The target is TsaE from a Nitrospirota bacterium, a protein involved in making the tRNA modification threonylcarbamoyladenosine. The binding site combines strand residues with nearby short helices, loops and the C-terminal tail.

Target sequence: MTKETVSTVTTTSPDETRGEGEKLGRTLKPGDIVLVDGELGSGKTVFTQGIARGLEVDKSTPVRSPTYTIIHEYKGPVPVRHADLYRIDSADDLDTVGLFDAGYEGVTVIEWADKLEIGAGCVKVELKEVSDNSREITITDLRKPLHP

Starting design, a 94-residue minibinder with three helices: SIEEILESKYAEMRRLANNDETQRLLRKAEIYLRLFIVLREIFRQQMRKIERKRRRGEASDKDYKLLKIVAKFLKKAKRQFLHYYERFREEQRQ

Folding the sequences together gives this model.
């Protein structure tokens, strides 16, 4: 098993949740993968917006959902692509072919609704709603080499 | 298994990468191997969820649709990994 670093923090507002995403974003490098899991309304997209800010997304480019909302892209020195797998309605969606073809070296953020047991390959972020305004955020860094 | 095959090819690439170009191809391949690992665990979890729901008569068309989407992404990640592996092998022959 790869060595892992685990941290847990409680936030009390969307701004704080975004701030934690920003802190993580500053540590990410091209090629890193972040898995963000949690139930609907747990703050996954707010956290992802924070990641984009930490990767210095161009301030002149607003962070927003794309019109067709399958893959969110944020432009910057280290590009961010954001896949929200629960929003994809069709296995035949042709736009997904181009996303994987380009030799992309930015950061990939994958949102998933269920808690996922995973031991390698990514930074795992689990968001859990504790109360209306509070989230518990657990970050497990599994980026260590796959085959040391 | 398919994961074991991809990991074996990745281990080979790590052993043999010895210049800027092979290191670049290794980094590209690693991105897609890591993506494959994540998607595979999502696929496995969704499979288990569907099986439990089937036994209760509760599996829905949306459940199967999501599985197909994850399977498509998994297939794409595998294809991209193998693309960079093939380019790595071609570079080694130079």
């Amino acid at each position: 098993m790869t060595k892992e670093t685990v941290s847990t923090v409680t936030t009390t507002s969307p701004d704080e949740t975004r701030g934690e995403g920003e802190k993580l974003g500053r540590t990410l490098k091209p090629g890193d993968i972040v898995l963000v899991d949690g139930e609907l309304g747990s703050g996954k997209t707010v956290f992802t917006q924070g990641i984009a800010r930490g990767l210095e997304v161009d301030k002149s480019t607003p962070v927003r959902s794309p019109t067709y909302t399958i893959i969110h892209e944020y432009k910057g020195p280290v590009p961010v692509r954001h896949a929200d797998l629960y929003r994809i309605d069709s296995a035949d969606d042709l736009d997904t072919v181009g996303l994987f073809d380009a030799g992309y070296e930015g950061v990939t953020v994958i949102e998933w609704a269920d808690k996922l047991e995973i031991g390698a390959g990514c930074v795992k972020v689990e968001l859990k709603e504790v109360s209306d305004n509070s989230r518990e955020i657990t970050i497990t860094d599994l980026r260590k080499p796959l085959h040391p | 298994s398919i994961e074991e095959i991809l990991e074996s090819k990745y281990a080979e690439m790590r052993r043999l990468a010895n210049n800027d170009e092979t290191q670049r191809l290794l980094r590209k391949a690693e991105i897609y191997l890591r993506l494959f690992i994540v998607l595979r665990e999502i696929f496995r979890q969704q499979m288990r969820k569907i099986e439990r729901k089937r036994r209760r008569g509760e599996a829905s068309d949306k459940d199967y649709k999501l599985l197909k989407i994850v399977a498509k992404f998994l297939k794409k990640a595998k294809r991209q990994f193998l693309h960079y592996y093939e380019r790595f092998r071609e570079e080694q022959r130079q």

All structures and outcomes here are model predictions, so experiments could show something different. Each round mutates the binder and compares it with the baseline, the best design so far.

In round 1, does predicted binding go down after I42W/K68Y? The binder's Ile42, in helix 2, rests against target Trp112 and Leu116, while its Lys68, in helix 3, has no lasting contact.

Result: Yes, it drops sharply, and the variant cannot be placed reliably. Tryptophan is probably too bulky for position 42, though K68Y may contribute.

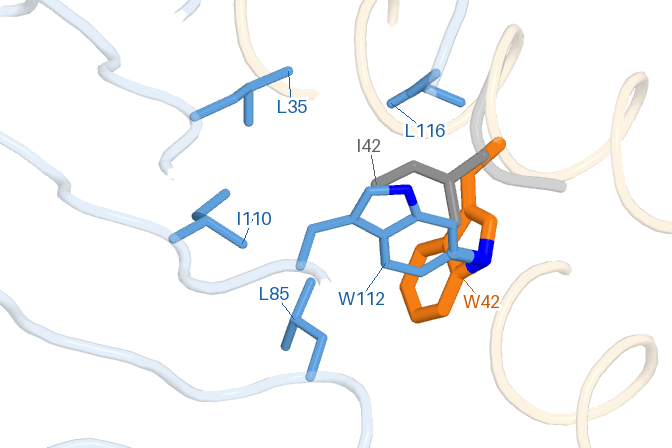
I42W beside target Trp112 and Leu116, with the old side chain gray, the new one orange and target residues blue. Only one of the repeated predictions is pictured each time, with dashes for its possible hydrogen bonds; the text goes by what most predictions agree on, which may be fewer bonds.

How does predicted affinity change with R34F/I42H in round 2? Besides Ile42, this replaces the binder's Arg34 in helix 2, which touches target Gly121 and Leu146 and hydrogen-bonds to the backbone of Arg143 and Lys144.

Result: It falls steeply, with no dependable binding arrangement. Either mutation could explain it: phenylalanine cannot make arginine's hydrogen bonds, and histidine brings polarity to a greasy patch.

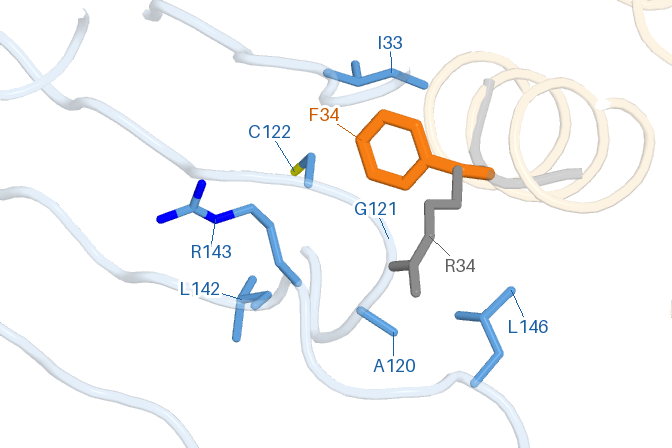
R34F, overlaid on the baseline pose, near target Gly121, Arg143 and Leu146.

Does round 3's E7Q/Y10G/L35I/L39K improve or worsen predicted binding? In binder helix 1, Glu7 touches target His147, and Tyr10 touches Leu146 and His147. In helix 2, binder Leu35 meets target Ile33 and Phe100, and Leu39 grazes Leu85.

Result: It worsens it greatly, leaving the binder's position uncertain. Glycine may loosen helix 1, and lysine may put a charge among nonpolar residues.

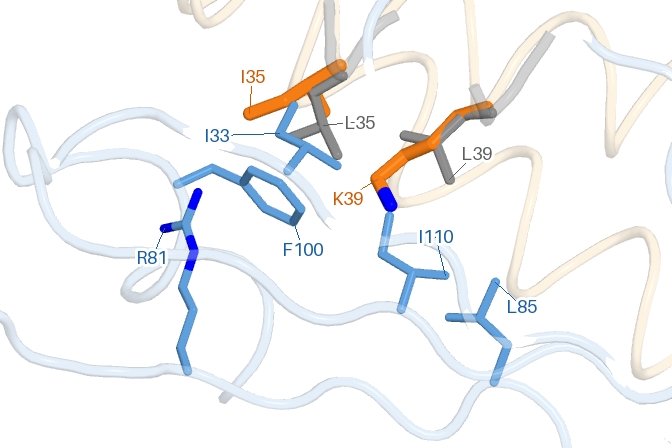
L35I and L39K, overlaid on the baseline pose, near target Ile33, Leu85 and Phe100.

Does Y32Q/L66F, in round 4, reduce predicted affinity? The binder's Tyr32, in helix 2, leans on target Phe100, and its Leu66, in helix 3, on Tyr86 and Trp112.

Result: No, it leaves it about as is, and the baseline stays. Binder Gln32 only brushes target Phe100, while Phe66 keeps Trp112 and trades Tyr86 for Ile88. The ring at 32 seems dispensable.

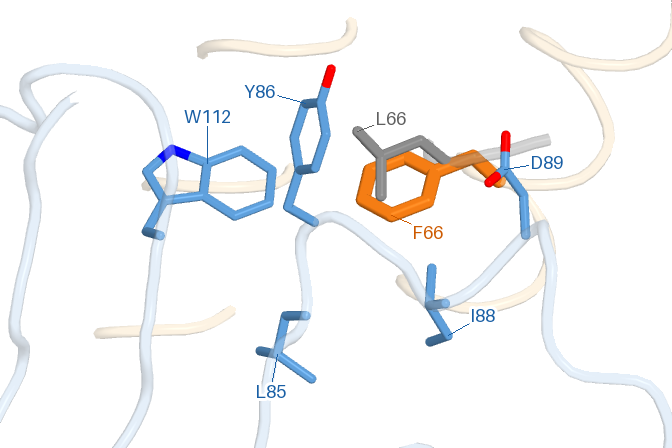
L66F among target Tyr86, Ile88 and Trp112.

Is round 5's E7L/V38F/I69T/Q80I a predicted improvement or a regression? Besides Glu7, it changes the binder's Val38 in helix 2, against target Ile118 and Cys122. In helix 3, binder Ile69 touches target Ile88, Ser90 and Ala91, and Gln80 hydrogen-bonds to the Phe100 backbone.

Result: A regression. Binder Phe38 reaches target Ile33 and Ile110 but leaves Ile118, Thr69 loses Ser90, and Ile80 cannot keep the hydrogen bond. The larger ring may nudge helix 2, since binder Arg34 and Ile37 also lose contacts.

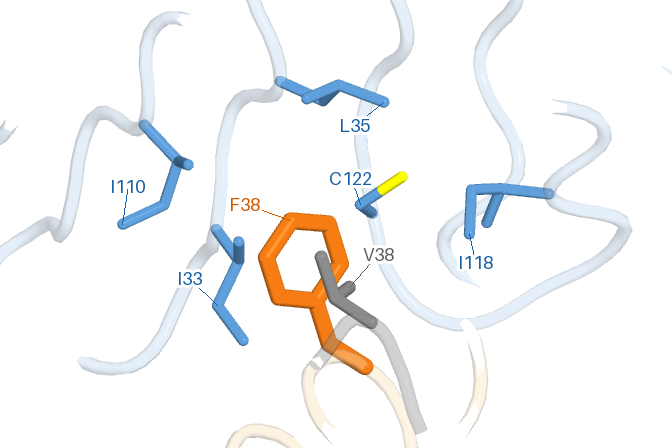
V38F among target Ile33, Ile110, Ile118 and Cys122.

Does K28S/K72G bring stronger predicted binding in round 6? The binder's Lys28, in helix 2, hydrogen-bonds to the backbone of target Gly103, and its Lys72, in helix 3, skims Ala91.

Result: No, it roughly matches the baseline, which stays. Neither replacement holds a contact, suggesting that both lysines contribute little here.

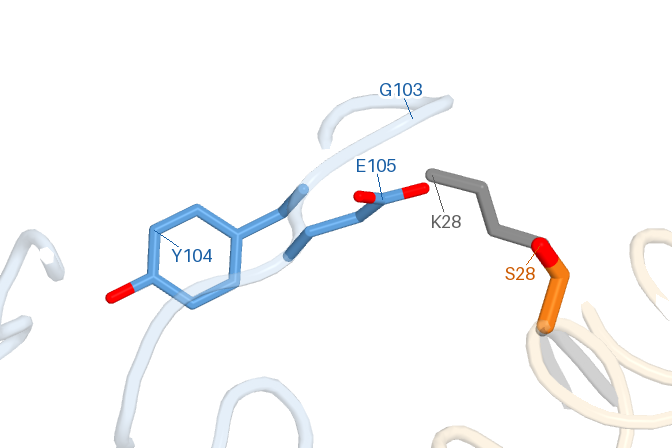
K28S near target Gly103, Tyr104 and Glu105.

After L66I/K76Q in round 7, does predicted binding go down? Both sit in binder helix 3, with Leu66 against target Tyr86 and Trp112, and Lys76 against Phe100.

Result: No, it stays about level, and neither is kept. Both replacements retain those partners, so position 76 probably needs a side chain's length more than its charge.

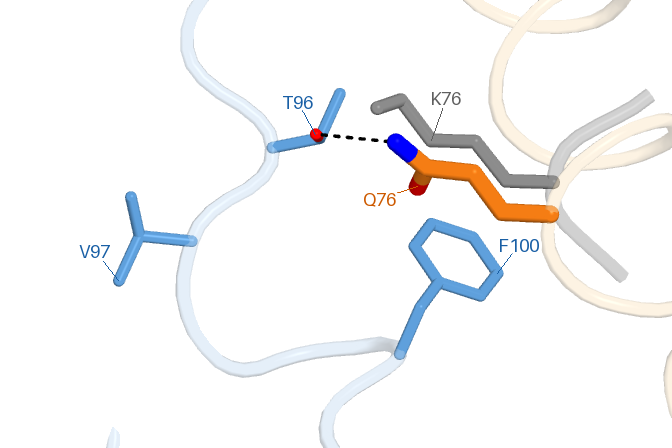
K76Q near target Thr96, Val97 and Phe100.

What happens to predicted affinity with R14M/R34Y in round 8? The binder's Arg14, in helix 1, hydrogen-bonds to the backbone of target His147 and touches Pro148, while its Arg34 holds the backbone of Arg143 and Lys144.

Result: It falls a long way. Binder Met14 hardly reaches target His147. Tyr34 still touches target Gly121 and Leu146 and bonds to the backbone of Lys144 and Leu146, so contacts explain the drop only partly. Losing positive charge may matter.

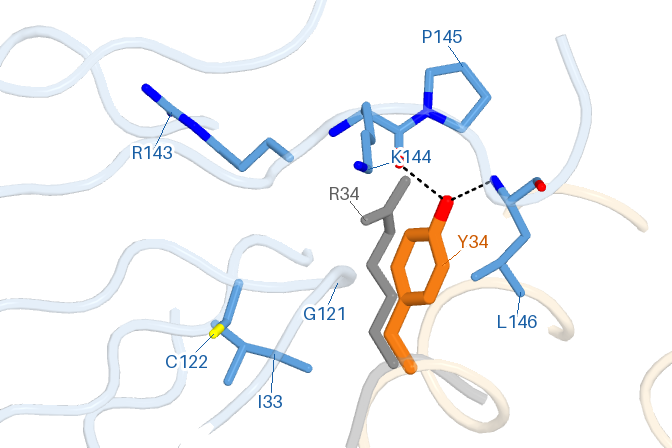
R34Y beside target Gly121, Lys144 and Leu146.

Does round 9's R34Y/K72G improve or worsen predicted binding? It replaces the binder's Arg34, at the target's tail, and Lys72, at the fringe near target Ala91.

Result: It worsens it severely, and no trustworthy pose emerges. Since K72G is tolerated in round 6, R34Y is the likely cause.

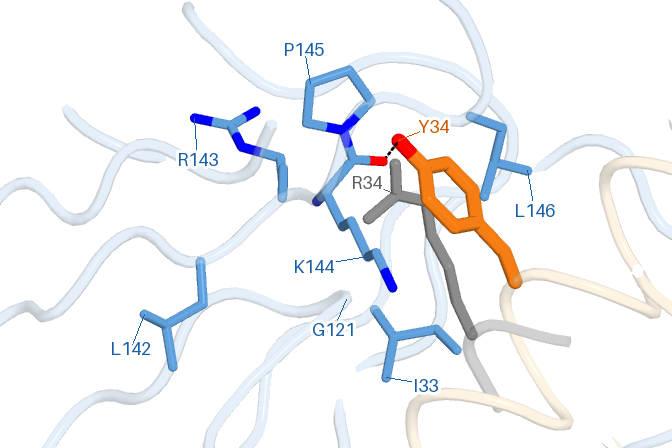
R34Y near target Arg143, Lys144 and Leu146.

Does E7D/R34N/L39E/F73H reduce predicted affinity in round 10? Along with Glu7, Arg34 and Leu39, it changes the binder's Phe73 in helix 3, which lies against target Leu85, Ile88, Thr96 and Phe100.

Result: Yes, drastically, and the binder's placement becomes unclear. Arg34 is gone again, and polar groups at 39 and 73 probably suit the hydrophobic surface poorly.

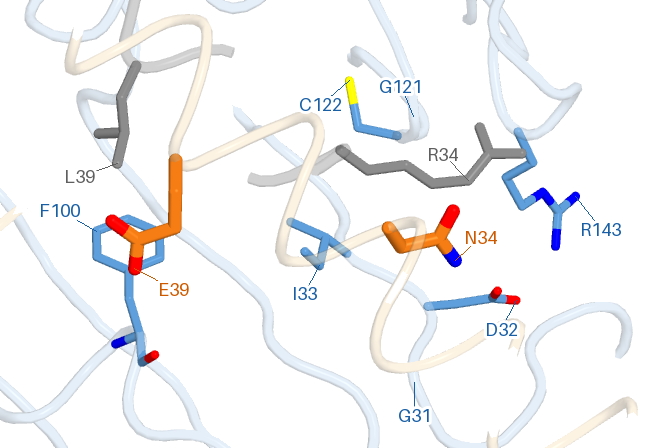
R34N and L39E near target Asp32, Ile33, Phe100 and Arg143.

Is round 11's Y10V/R14Q/K68M/K72E a predicted improvement or a regression? The binder's Tyr10 and Arg14 hold target residues Leu146 to Pro148, while its Lys68 and Lys72 make little or no contact.

Result: A regression. Binder Val10 loses the tail, although Gln14 hydrogen-bonds to target His147. Met68 stays uninvolved and Glu72 grazes target Leu94. A looser hold on the tail is one plausible cause, and reduced positive charge is another.

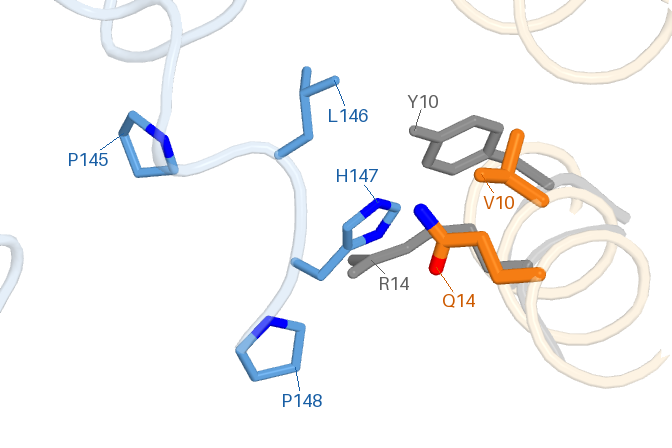
R14Q and Y10V beside target Leu146, His147 and Pro148.

Does E7N/V38W/L66Y/Q80Y bring stronger predicted binding in round 12? The binder's Glu7 touches target His147, Val38 meets Ile118 and Cys122, Leu66 meets Tyr86 and Trp112, and Gln80 meets Phe100.

Result: No, it weakens markedly, with no convincing pose. Crowding by tryptophan at 38 would fit round 5, though neither round tests that position alone.

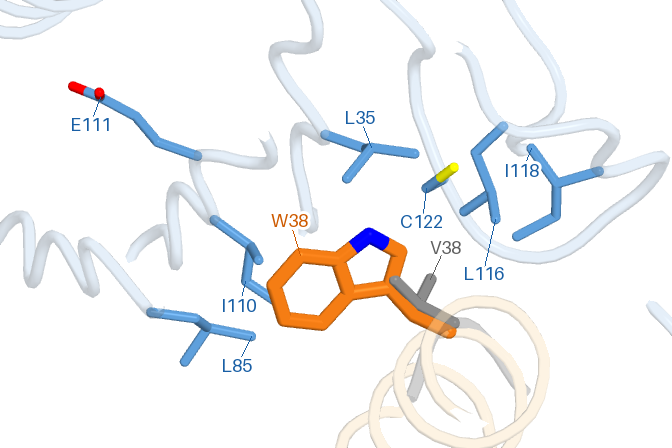
V38W, overlaid on the baseline pose, among target Leu35, Ile110, Ile118 and Cys122.

After Y32N/I42L in round 13, does predicted binding go down? In binder helix 2, Tyr32 rests on target Phe100, and Ile42 on Trp112 and Leu116.

Result: No, it goes up, and both mutations enter the baseline. Binder Asn32 makes only glancing contact with target Phe100. Leu42 keeps target Trp112 and exchanges Leu116 for target Leu35, while binder Val38 gains target Ile33, Leu35 and Gly121. Leucine's different branching may seat the helix better against the strands, though Y32N could share the credit.

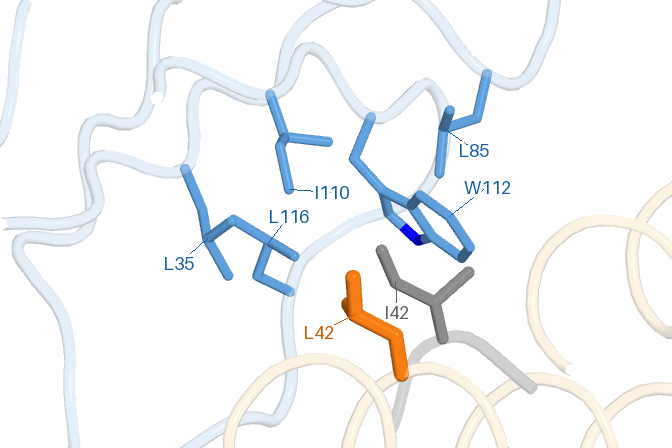
I42L among target Leu35, Trp112 and Leu116.

How does predicted affinity respond to L35F/L42Y in round 14? The binder's Leu35 touches target Ile33 and Phe100, and its Leu42 touches target Leu35 and Trp112.

Result: It falls sharply. Binder Phe35 swaps target Phe100 for Tyr104, and Tyr42 leaves both former partners for target Leu85. Like tryptophan and histidine before it, a ring at 42 seems a poor fit, although L35F may also hurt.

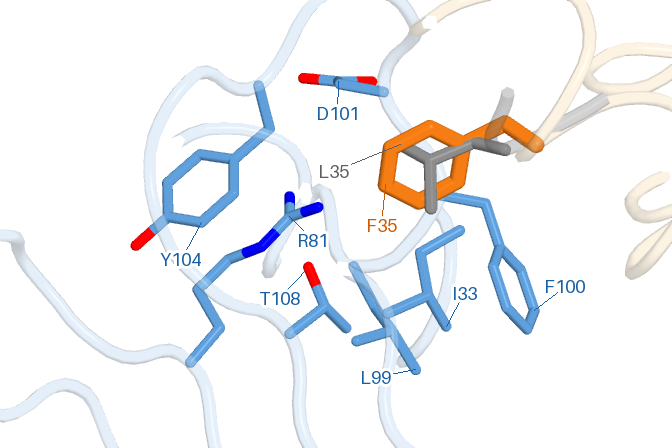
L35F near target Ile33, Phe100 and Tyr104.

Does round 15's A11L/E41Q/K72R/F73M improve or worsen predicted binding? The binder's Ala11, in helix 1, has no stable contact, and its Glu41, in helix 2, touches target Ile118. In this baseline, binder Lys72 bonds to the target's Ala91 backbone and touches Leu94, while Phe73 meets Leu85, Leu94, Val97, Leu99 and Phe100.

Result: It improves it, and all four carry forward. Binder Leu11 reaches target His147, and Gln41 adds hydrogen bonds to the backbone of Gly119 and Ala120. Arg72 adds a salt bridge to target Asp95, while Met73 retains Leu85 and Phe100. The new polar links plausibly help, as an amide can donate hydrogen bonds that a carboxylate cannot, but no mutation is tested separately.

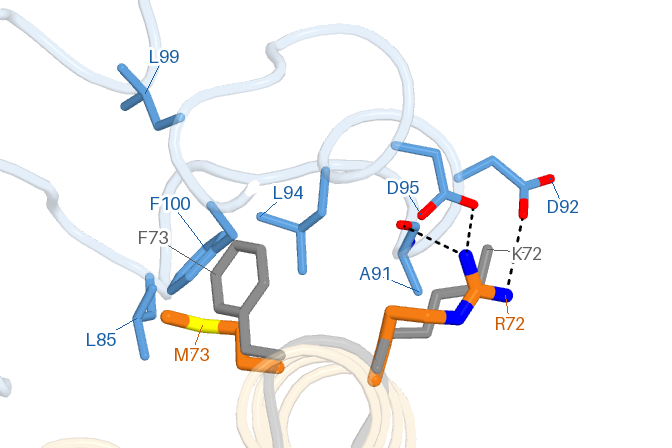
F73M and K72R near target Leu85, Ala91, Asp95 and Phe100.

Does E7W/L11Q reduce predicted affinity in round 16? In binder helix 1, Glu7 now has no regular partner, and Leu11 touches target His147.

Result: No, it is essentially unchanged, and the baseline stays. Binder Trp7 covers target Leu146, His147 and Pro148, but Gln11 loses contact, and binder Tyr10 and Glu30 let go of Leu146. Gains and losses may cancel.

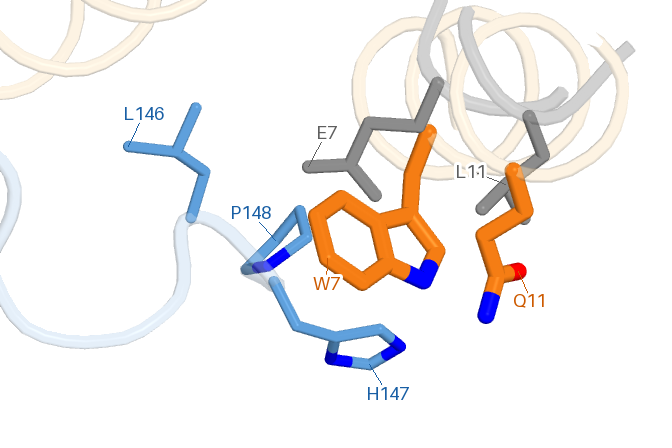
E7W and L11Q beside target Leu146, His147 and Pro148.

The best design overall comes from round 15 and carries A11L/Y32N/E41Q/I42L/K72R/F73M. It is predicted to bind far better than the start, with a confidently modelled interface.

Final sequence: SIEEILESKYLEMRRLANNDETQRLLRKAEINLRLFIVLRQLFRQQMRKIERKRRRGEASDKDYKLLKIVARMLKKAKRQFLHYYERFREEQRQ

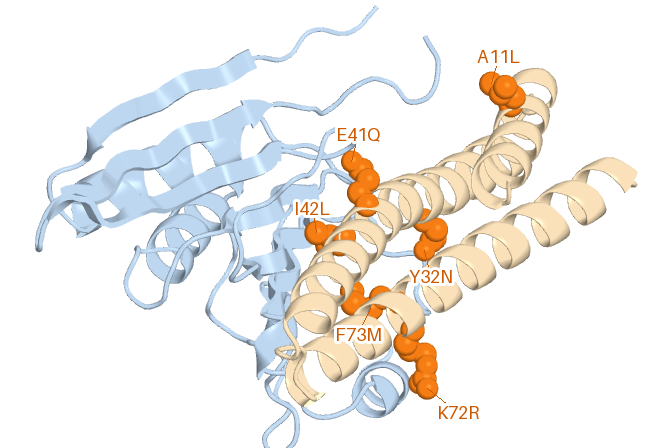
The whole final complex, with the target pale blue, the binder pale orange and side chains that differ from the start as orange spheres.

What does this target want from a binder? The predictions favor a compact aliphatic core on helix 2, with binder Leu35, Val38 and Leu42 against target Ile33, Leu35, Phe100 and Trp112. Helix 3 extends that core through nonpolar residues at 66, 69 and 73, and position 66 tolerates leucine, isoleucine or phenylalanine.

Around the core, they favor binder Arg34, which ends up salt-bridged to target Asp32, with Tyr10 and Arg14 holding the tail. Binder Gln41 suits the target's Gly119 and Ala120 backbone, and Arg72 suits Asp95, while positions 28, 32 and 76 appear more forgiving. Judging from mutations tested in combination, they argue against replacing Arg34, placing rings at 38 or 42, putting a charge at 39, or shortening Tyr10.